Side-chain swaps in a minibinder against a DUF1330 protein

The binder covered a mostly helical surface of a DUF1330 domain-containing protein from Pseudomonadota, where glycine, alanine and larger nonpolar residues lay among charged side chains. The starting design, a 75-residue minibinder, met it mainly through helices 1 and 3. All structures here were computed, and each outcome reflects a predicted interface rather than a measured affinity.

Target sequence: MTKFTGERGDRSIDPTADQVRNLRDNGPEGPVVMLNLLKFRDLAQYPPEAGEPPCSGAAAYARYQTAFSEALKPLTQAEILYDGPVNNIVIGMAGSIETDWDKVLLVRYPSRGHFLGMMADAEYRKSLVHRYAGLERTVLLQCAG

Starting binder: SSYKEVSKAINKLVIKIIDSKSKEEFVEVLKELVEVLKEYNDKDIIEAVKYFLPEILDDEEILRIFEKYFKKVEQ

In silico complex, binder last:
Amino acid sequence: MTKFTGERGDRSIDPTADQVRNLRDNGPEGPVVMLNLLKFRDLAQYPPEAGEPPCSGAAAYARYQTAFSEALKPLTQAEILYDGPVNNIVIGMAGSIETDWDKVLLVRYPSRGHFLGMMADAEYRKSLVHRYAGLERTVLLQCAG
Amino acid sequence: SSYKEVSKAINKLVIKIIDSKSKEEFVEVLKELVEVLKEYNDKDIIEAVKYFLPEILDDEEILRIFEKYFKKVEQ
């Protein structure tokens, strides 16, 4: 269920175990804001057994966001602070992968434990096929909320 | 208990495990988690916990304790 083709070079879209443990152990005890920078695939890459018709990466990721809104927001007490496209680079090197993003998503959780606990949820795991099909690259940053 | 109610209960226990401050607290919460998982016995819920928790447990003794108690869920 979990792994899909060809992504993983230097830009995994999943955290390493060390990164998850660092999020658990370091940072403020109170609310957190999770800052997502998202780059979508042009064409979603579902495994054949998923039976999904062709769609854009953005459309596939939107299915993941729908699952989040329906099942995970109530569970995690998450609050979406911002969800919007990236229109322009104002400062930074144009064409660099460090500045080439499609969407910014800011989500507040009551604590890092609420964010981490979501990762152990069955509905979260079921939704991951959409995230992996849609997402080419991401950066996820833990911020104080 | 409904699926949503069980998911909520398990989420709270997982957060307590993540936030645990001692081995004793970890074991206490883990025992409760195992009881809830066994009682409801939903494959997807059990698998989600089994997949996630070992990735964030970085102490060999804690992992051994987790595996010992979690086997009870799968019997």

Each variant was compared with the parent sequence, the best design up to that point. Swaps always refer to the binder.

1. Y3I+N11T was predicted to diminish binding sharply. In helix 1, Tyr3 had packed against and hydrogen-bonded to the target's Glu123, whereas isoleucine, with no hydroxyl, made no lasting contact. Thr11 still touched target Leu75 and added a hydrogen bond to Asp121, but the binder's Asp44 lost its salt bridge to target Lys126. Neither swap could be blamed alone.

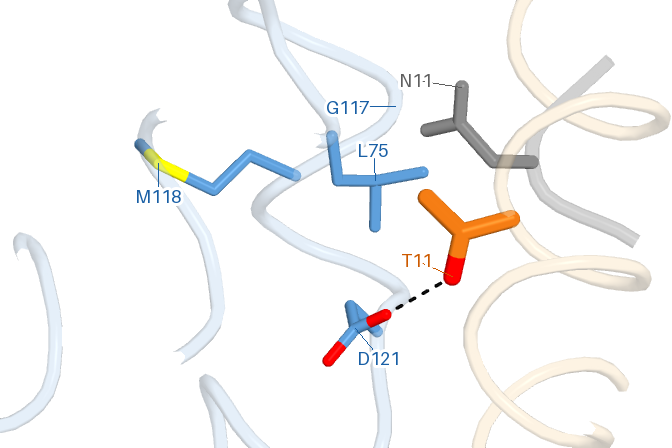
N11T near target Leu75, Gly117, Met118 and Asp121, with the old side chain gray, the new one orange and target residues blue. Here and below, any dashes link polar atoms that lie close in one sampled model; only those that persist from model to model count as bonds in the text.

2. With L30M, predicted binding diminished. Neither side chain at this helix 2 position made steady contact with the target, so the contacts offered no explanation.

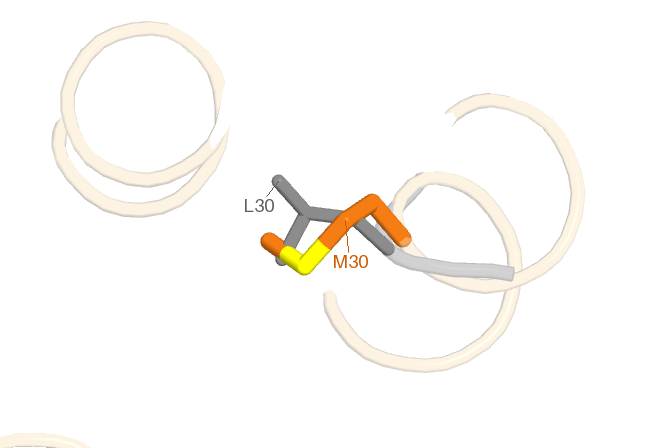
L30M, with no target residue close enough to be drawn.

3. L57K greatly diminished predicted binding. The loop residue Leu57 had only grazed target Arg24, and the variant could not be placed reliably on the target. Lysine may have been repelled by the arginine, or the binder's fold may have needed the leucine.

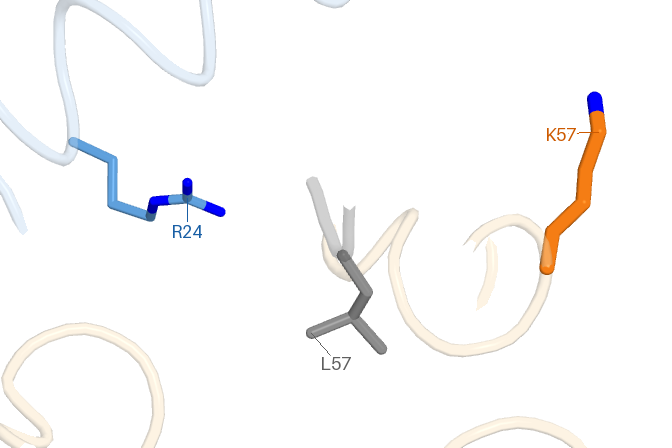
L57K laid onto the parent's pose beside target Arg24.

4. K8W was also expected to diminish binding steeply. Tryptophan in helix 1 packed against target Leu75, which Lys8 had merely brushed, while the binder's Ala48 lost touch with target Asp121. The bulky ring perhaps shifted the binder, though the contacts hardly explained so large a drop.

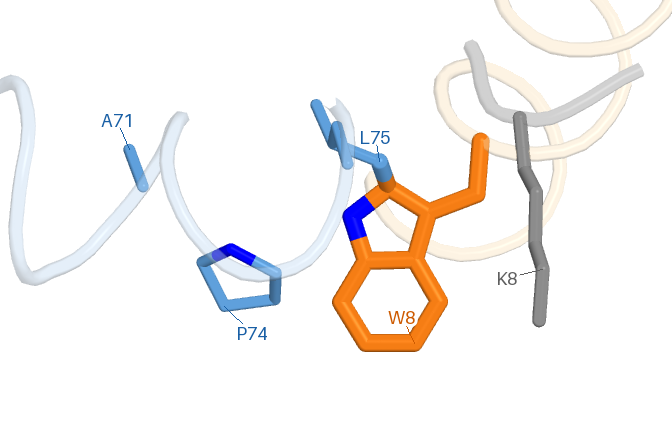
K8W near target Ala71, Pro74 and Leu75.

5. D44E left predicted binding about the same. The longer acid in helix 3 kept the salt bridge to target Lys126 but no longer packed against it, suggesting that either carboxylate could reach this flexible lysine. The parent sequence was retained.

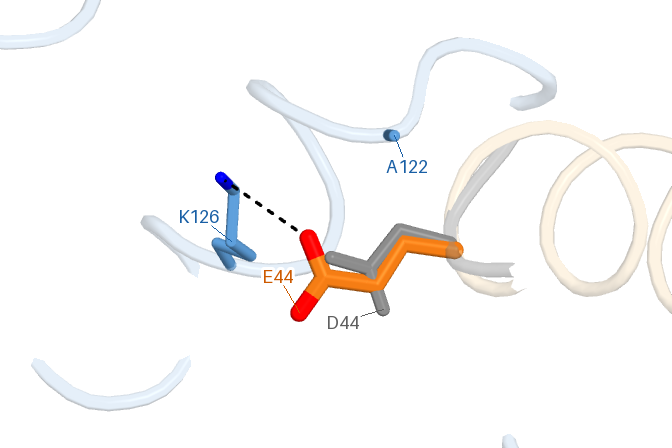
D44E near target Ala122 and Lys126.

6. For I56W, the prediction was sharply diminished binding. At the end of helix 3, Ile56 had rested on target Val20, with its backbone hydrogen-bonded to Arg24. The variant had no dependable pose, plausibly because tryptophan was too large for that space.

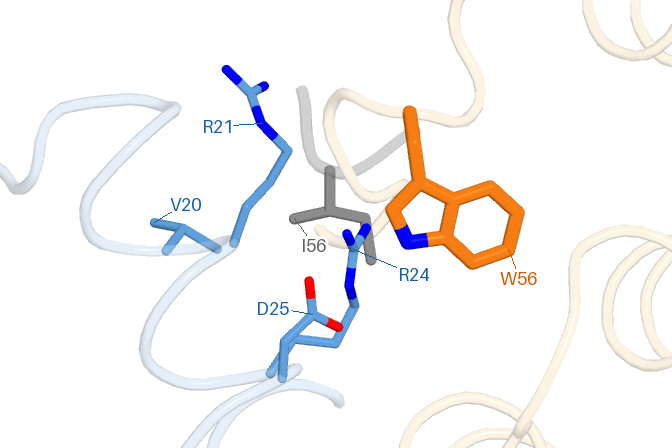
I56W laid onto the parent's pose near target Val20, Arg21, Arg24 and Asp25.

7. D19E was predicted to boost binding. Asp19 in helix 1 had just skimmed target Gly113, whereas glutamate, one methylene longer, hydrogen-bonded to target Ser111. That reach probably helped, even though the binder's Asp58 lost its salt bridge to target Arg21. This variant became the parent sequence.

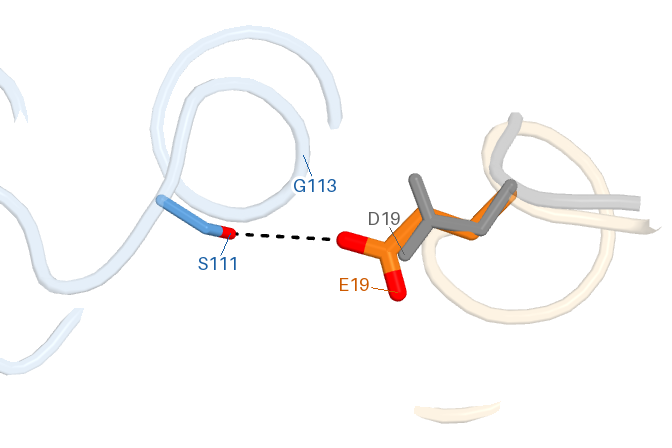
D19E near target Ser111 and Gly113.

8. Together, I15L+I18M+D44S+Y51K greatly diminished predicted binding. In the parent sequence, Ile15 had packed on target Gly113 and His114, Ile18 on Leu116, and Asp44 had paired with Lys126. The variant altered that packing, removed the acid and put a positive charge near target Arg125. No reliable pose emerged, and the cause could not be narrowed to one swap.

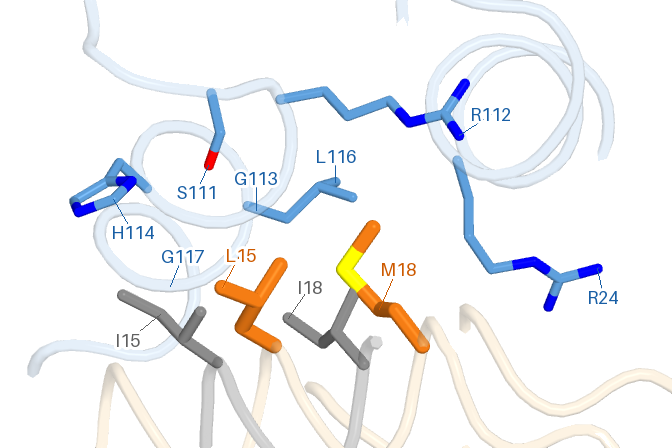
I15L and I18M near target Arg24, Gly113, His114 and Leu116.

9. A boost in binding was predicted for N11F+A48S+V49I+I56L. Where Asn11 had packed only on target Leu75, phenylalanine also covered Thr76, His114 and Gly117, whose lack of a side chain probably left room for a ring. Leu56 kept the contacts of isoleucine and added packing on target Arg24. Ser48 stayed against target Ala122 and Arg125 but left Asp121, and position 49 still only grazed Ala120. The binder's Glu19 lost its bond to target Ser111. All four swaps were carried forward, with the credit shared.

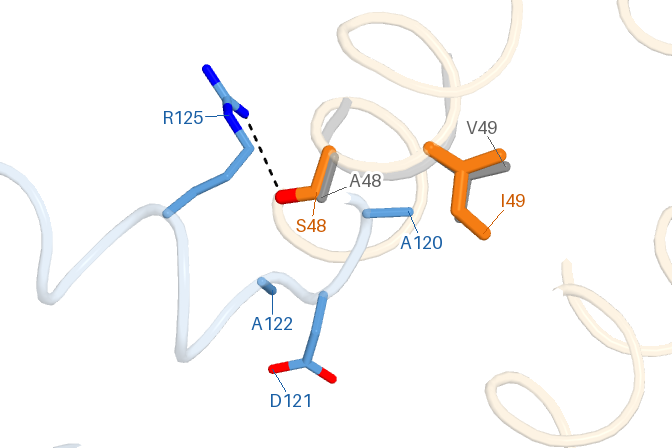
A48S and V49I near target Ala120, Asp121, Ala122 and Arg125.

10. Y51D+E55F boosted predicted binding. Glu55 in helix 3 had offered only a backbone hydrogen bond to target Arg21; phenylalanine kept it and packed on Phe4, Thr5 and Ala17. Position 51 moved from target Arg125 to Lys3, a plausible neighbour for an acid. The binder's Glu47 and Ser48 also reached target Met1, and Ser48 bonded to the backbone of Ala120. Wider coverage of the target's N-terminus likely helped, and both swaps entered the parent sequence.

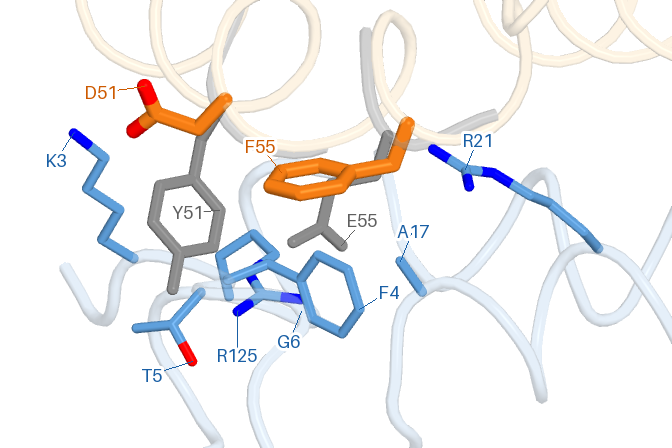
Y51D and E55F near target Lys3, Phe4, Thr5, Ala17, Arg21 and Arg125.

11. I45F+E47Q was expected to diminish binding. Phe45 packed on target Ala122, which isoleucine had scarcely reached, but Gln47 gave up target Met1. The binder's Ser48 also lost Met1 and its bond to the Ala122 backbone, while Asp51 left target Lys3. These losses apparently outweighed the added packing and a new hydrogen bond from binder Ser7 to target Asp121.

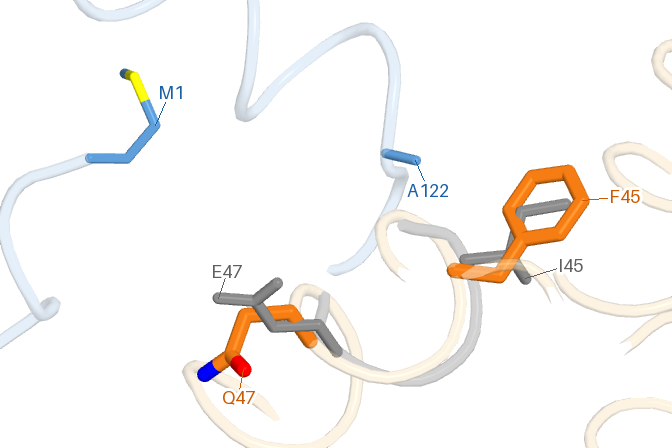
I45F and E47Q near target Met1 and Ala122.

12. Predicted binding diminished sharply with Y3D+D44Y+E47A+D51Q. Asp3 lost target Glu123, a like charge, Tyr44 could not keep the salt bridge to Lys126, and Ala47 no longer reached Met1. Gln51 traded target Lys3 for a hydrogen bond to Arg125, while the binder's Ser48 lost its bonds to the target backbone. Any of these changes could have contributed.

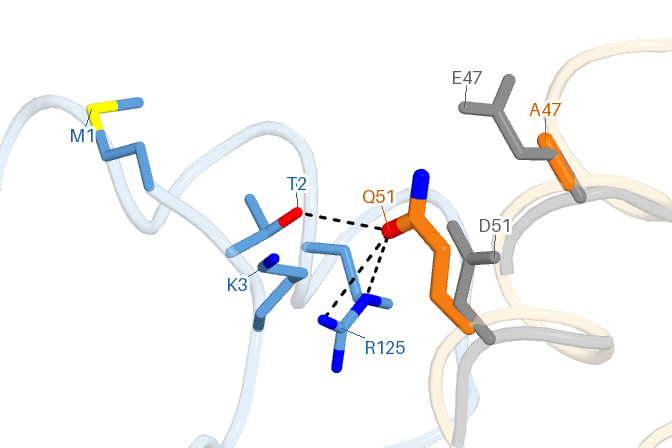
E47A and D51Q near target Met1, Thr2, Lys3 and Arg125.

13. Y3E+E47A+F55H+D58N was likewise predicted to diminish binding greatly. Target Glu123 and Met1 again lost their partners at binder positions 3 and 47. The smaller, more polar His55 held target Phe4 but not Thr5 or Ala17, and neutral Asn58 forfeited the salt bridge to Arg24. Packing and charge pairing suffered together, so their effects could not be separated.

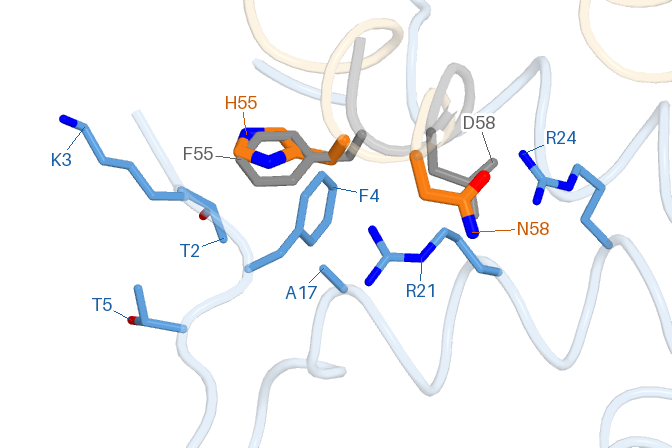
F55H and D58N near target Phe4, Thr5, Ala17, Arg21 and Arg24.

14. The variant I15E+E19Y+E47V+S48F showed greatly diminished predicted binding. It could not be positioned with confidence. Ser48 had nestled against target Met1, Ala122 and Arg125, bonding to the backbone of Ala120 and Ala122, so phenylalanine may have been too bulky there. Placing a charge where Ile15 had met target Gly113 and His114 was another possible cause.

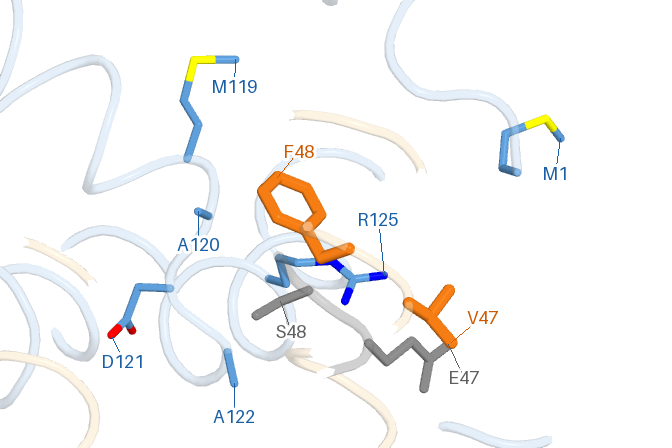
E47V and S48F near target Met1, Ala120, Ala122 and Arg125.

15. F52K alone was predicted to diminish binding severely. Phe52 in helix 3 had packed among target Phe4, Val20, Leu116, Met119 and Ala120, and lysine kept only Met119 and Ala120. The binder's Asp51 gained a salt bridge to target Arg125, but contacts with Met1 and Lys3 were lost. This nonpolar hollow seemed to suit a broad ring much better than a slender, charged chain.

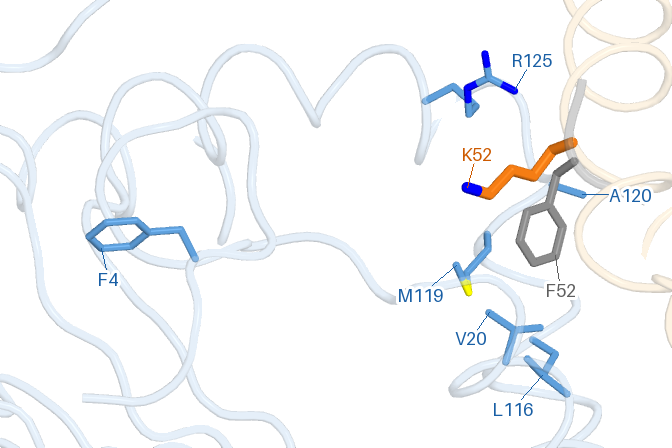
F52K among target Phe4, Val20, Leu116, Met119, Ala120 and Arg125.

16. F11A+F52L brought a steep fall in predicted binding. The variant lacked both the ring over target Leu75 and Gly117 and the ring beside Leu116 and Met119, and it yielded no trustworthy pose. Both replacements were nonpolar, pointing to lost size or shape, although neither was tested alone.

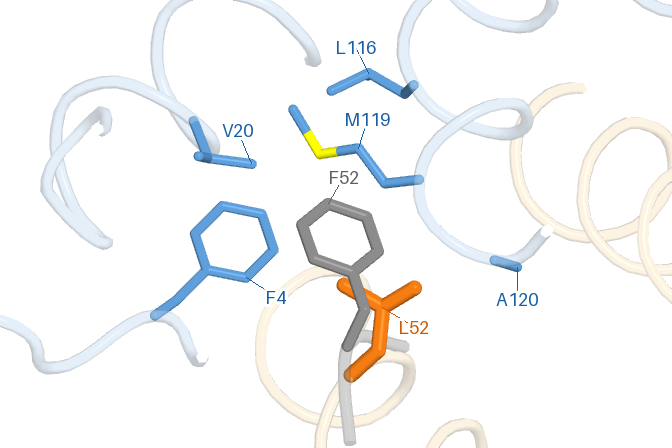
F52L among target Phe4, Val20, Leu116, Met119 and Ala120.

17. I15T made little difference to predicted binding. Threonine, branched at the beta carbon like isoleucine, kept the packing on target Gly113 and His114, so a compact shape may have mattered more than a wholly nonpolar side chain. Ile15 stayed in the parent sequence.

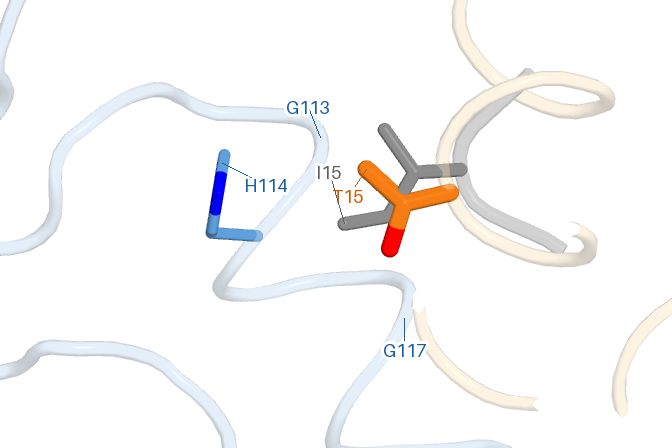
I15T near target Gly113, His114 and Gly117.

18. With F11H, predicted binding was essentially unchanged. Histidine covered target Leu75, Thr76, His114 and Gly117 as phenylalanine had, and added a hydrogen bond to the His114 backbone. Either flat ring appeared to fit, and Phe11 was kept.

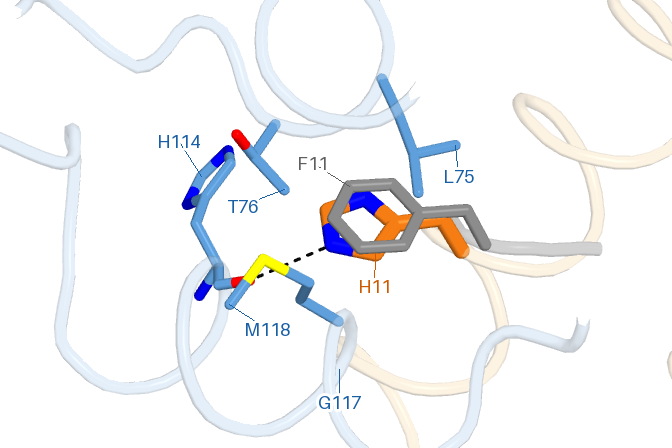
F11H near target Leu75, Thr76, His114, Gly117 and Met118.

The best design was variant 10, carrying N11F+D19E+A48S+V49I+Y51D+E55F+I56L. It had a confidently modelled interface and was predicted to bind far better than the starting design.

Final binder: SSYKEVSKAIFKLVIKIIESKSKEEFVEVLKELVEVLKEYNDKDIIESIKDFLPFLLDDEEILRIFEKYFKKVEQ

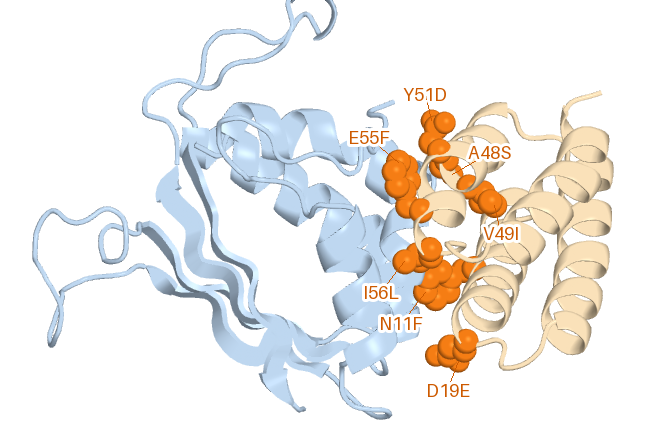
The final complex, with the target pale blue, the binder pale orange and side chains that differ from the start shown as orange spheres.

Against this target, the predictions favored a nonpolar centre with polar partners around it. The clearest preference was for binder Phe52 in the hollow around target Val20, Leu116 and Met119. Phenylalanine or histidine suited position 11 over target Leu75 and Gly117, as did isoleucine or threonine at 15 against Gly113 and His114. Grouped swaps gave less direct support for Phe55 against target Phe4 and Ala17, Leu56 against Val20, and a small residue at 48 beside Ala122.

At the rim, the favored designs paired binder Tyr3 with target Glu123, an acid at 44 with Lys126, and Asp58 with Arg24, and placed Glu47 and Asp51 against the target's N-terminus. Glutamate was preferred to aspartate at 19, though its hydrogen bond did not persist. The predictions argued against lysine at binder positions 52 or 57, tryptophan at 8 or 56, and methionine at 30, even though that position lay outside the interface.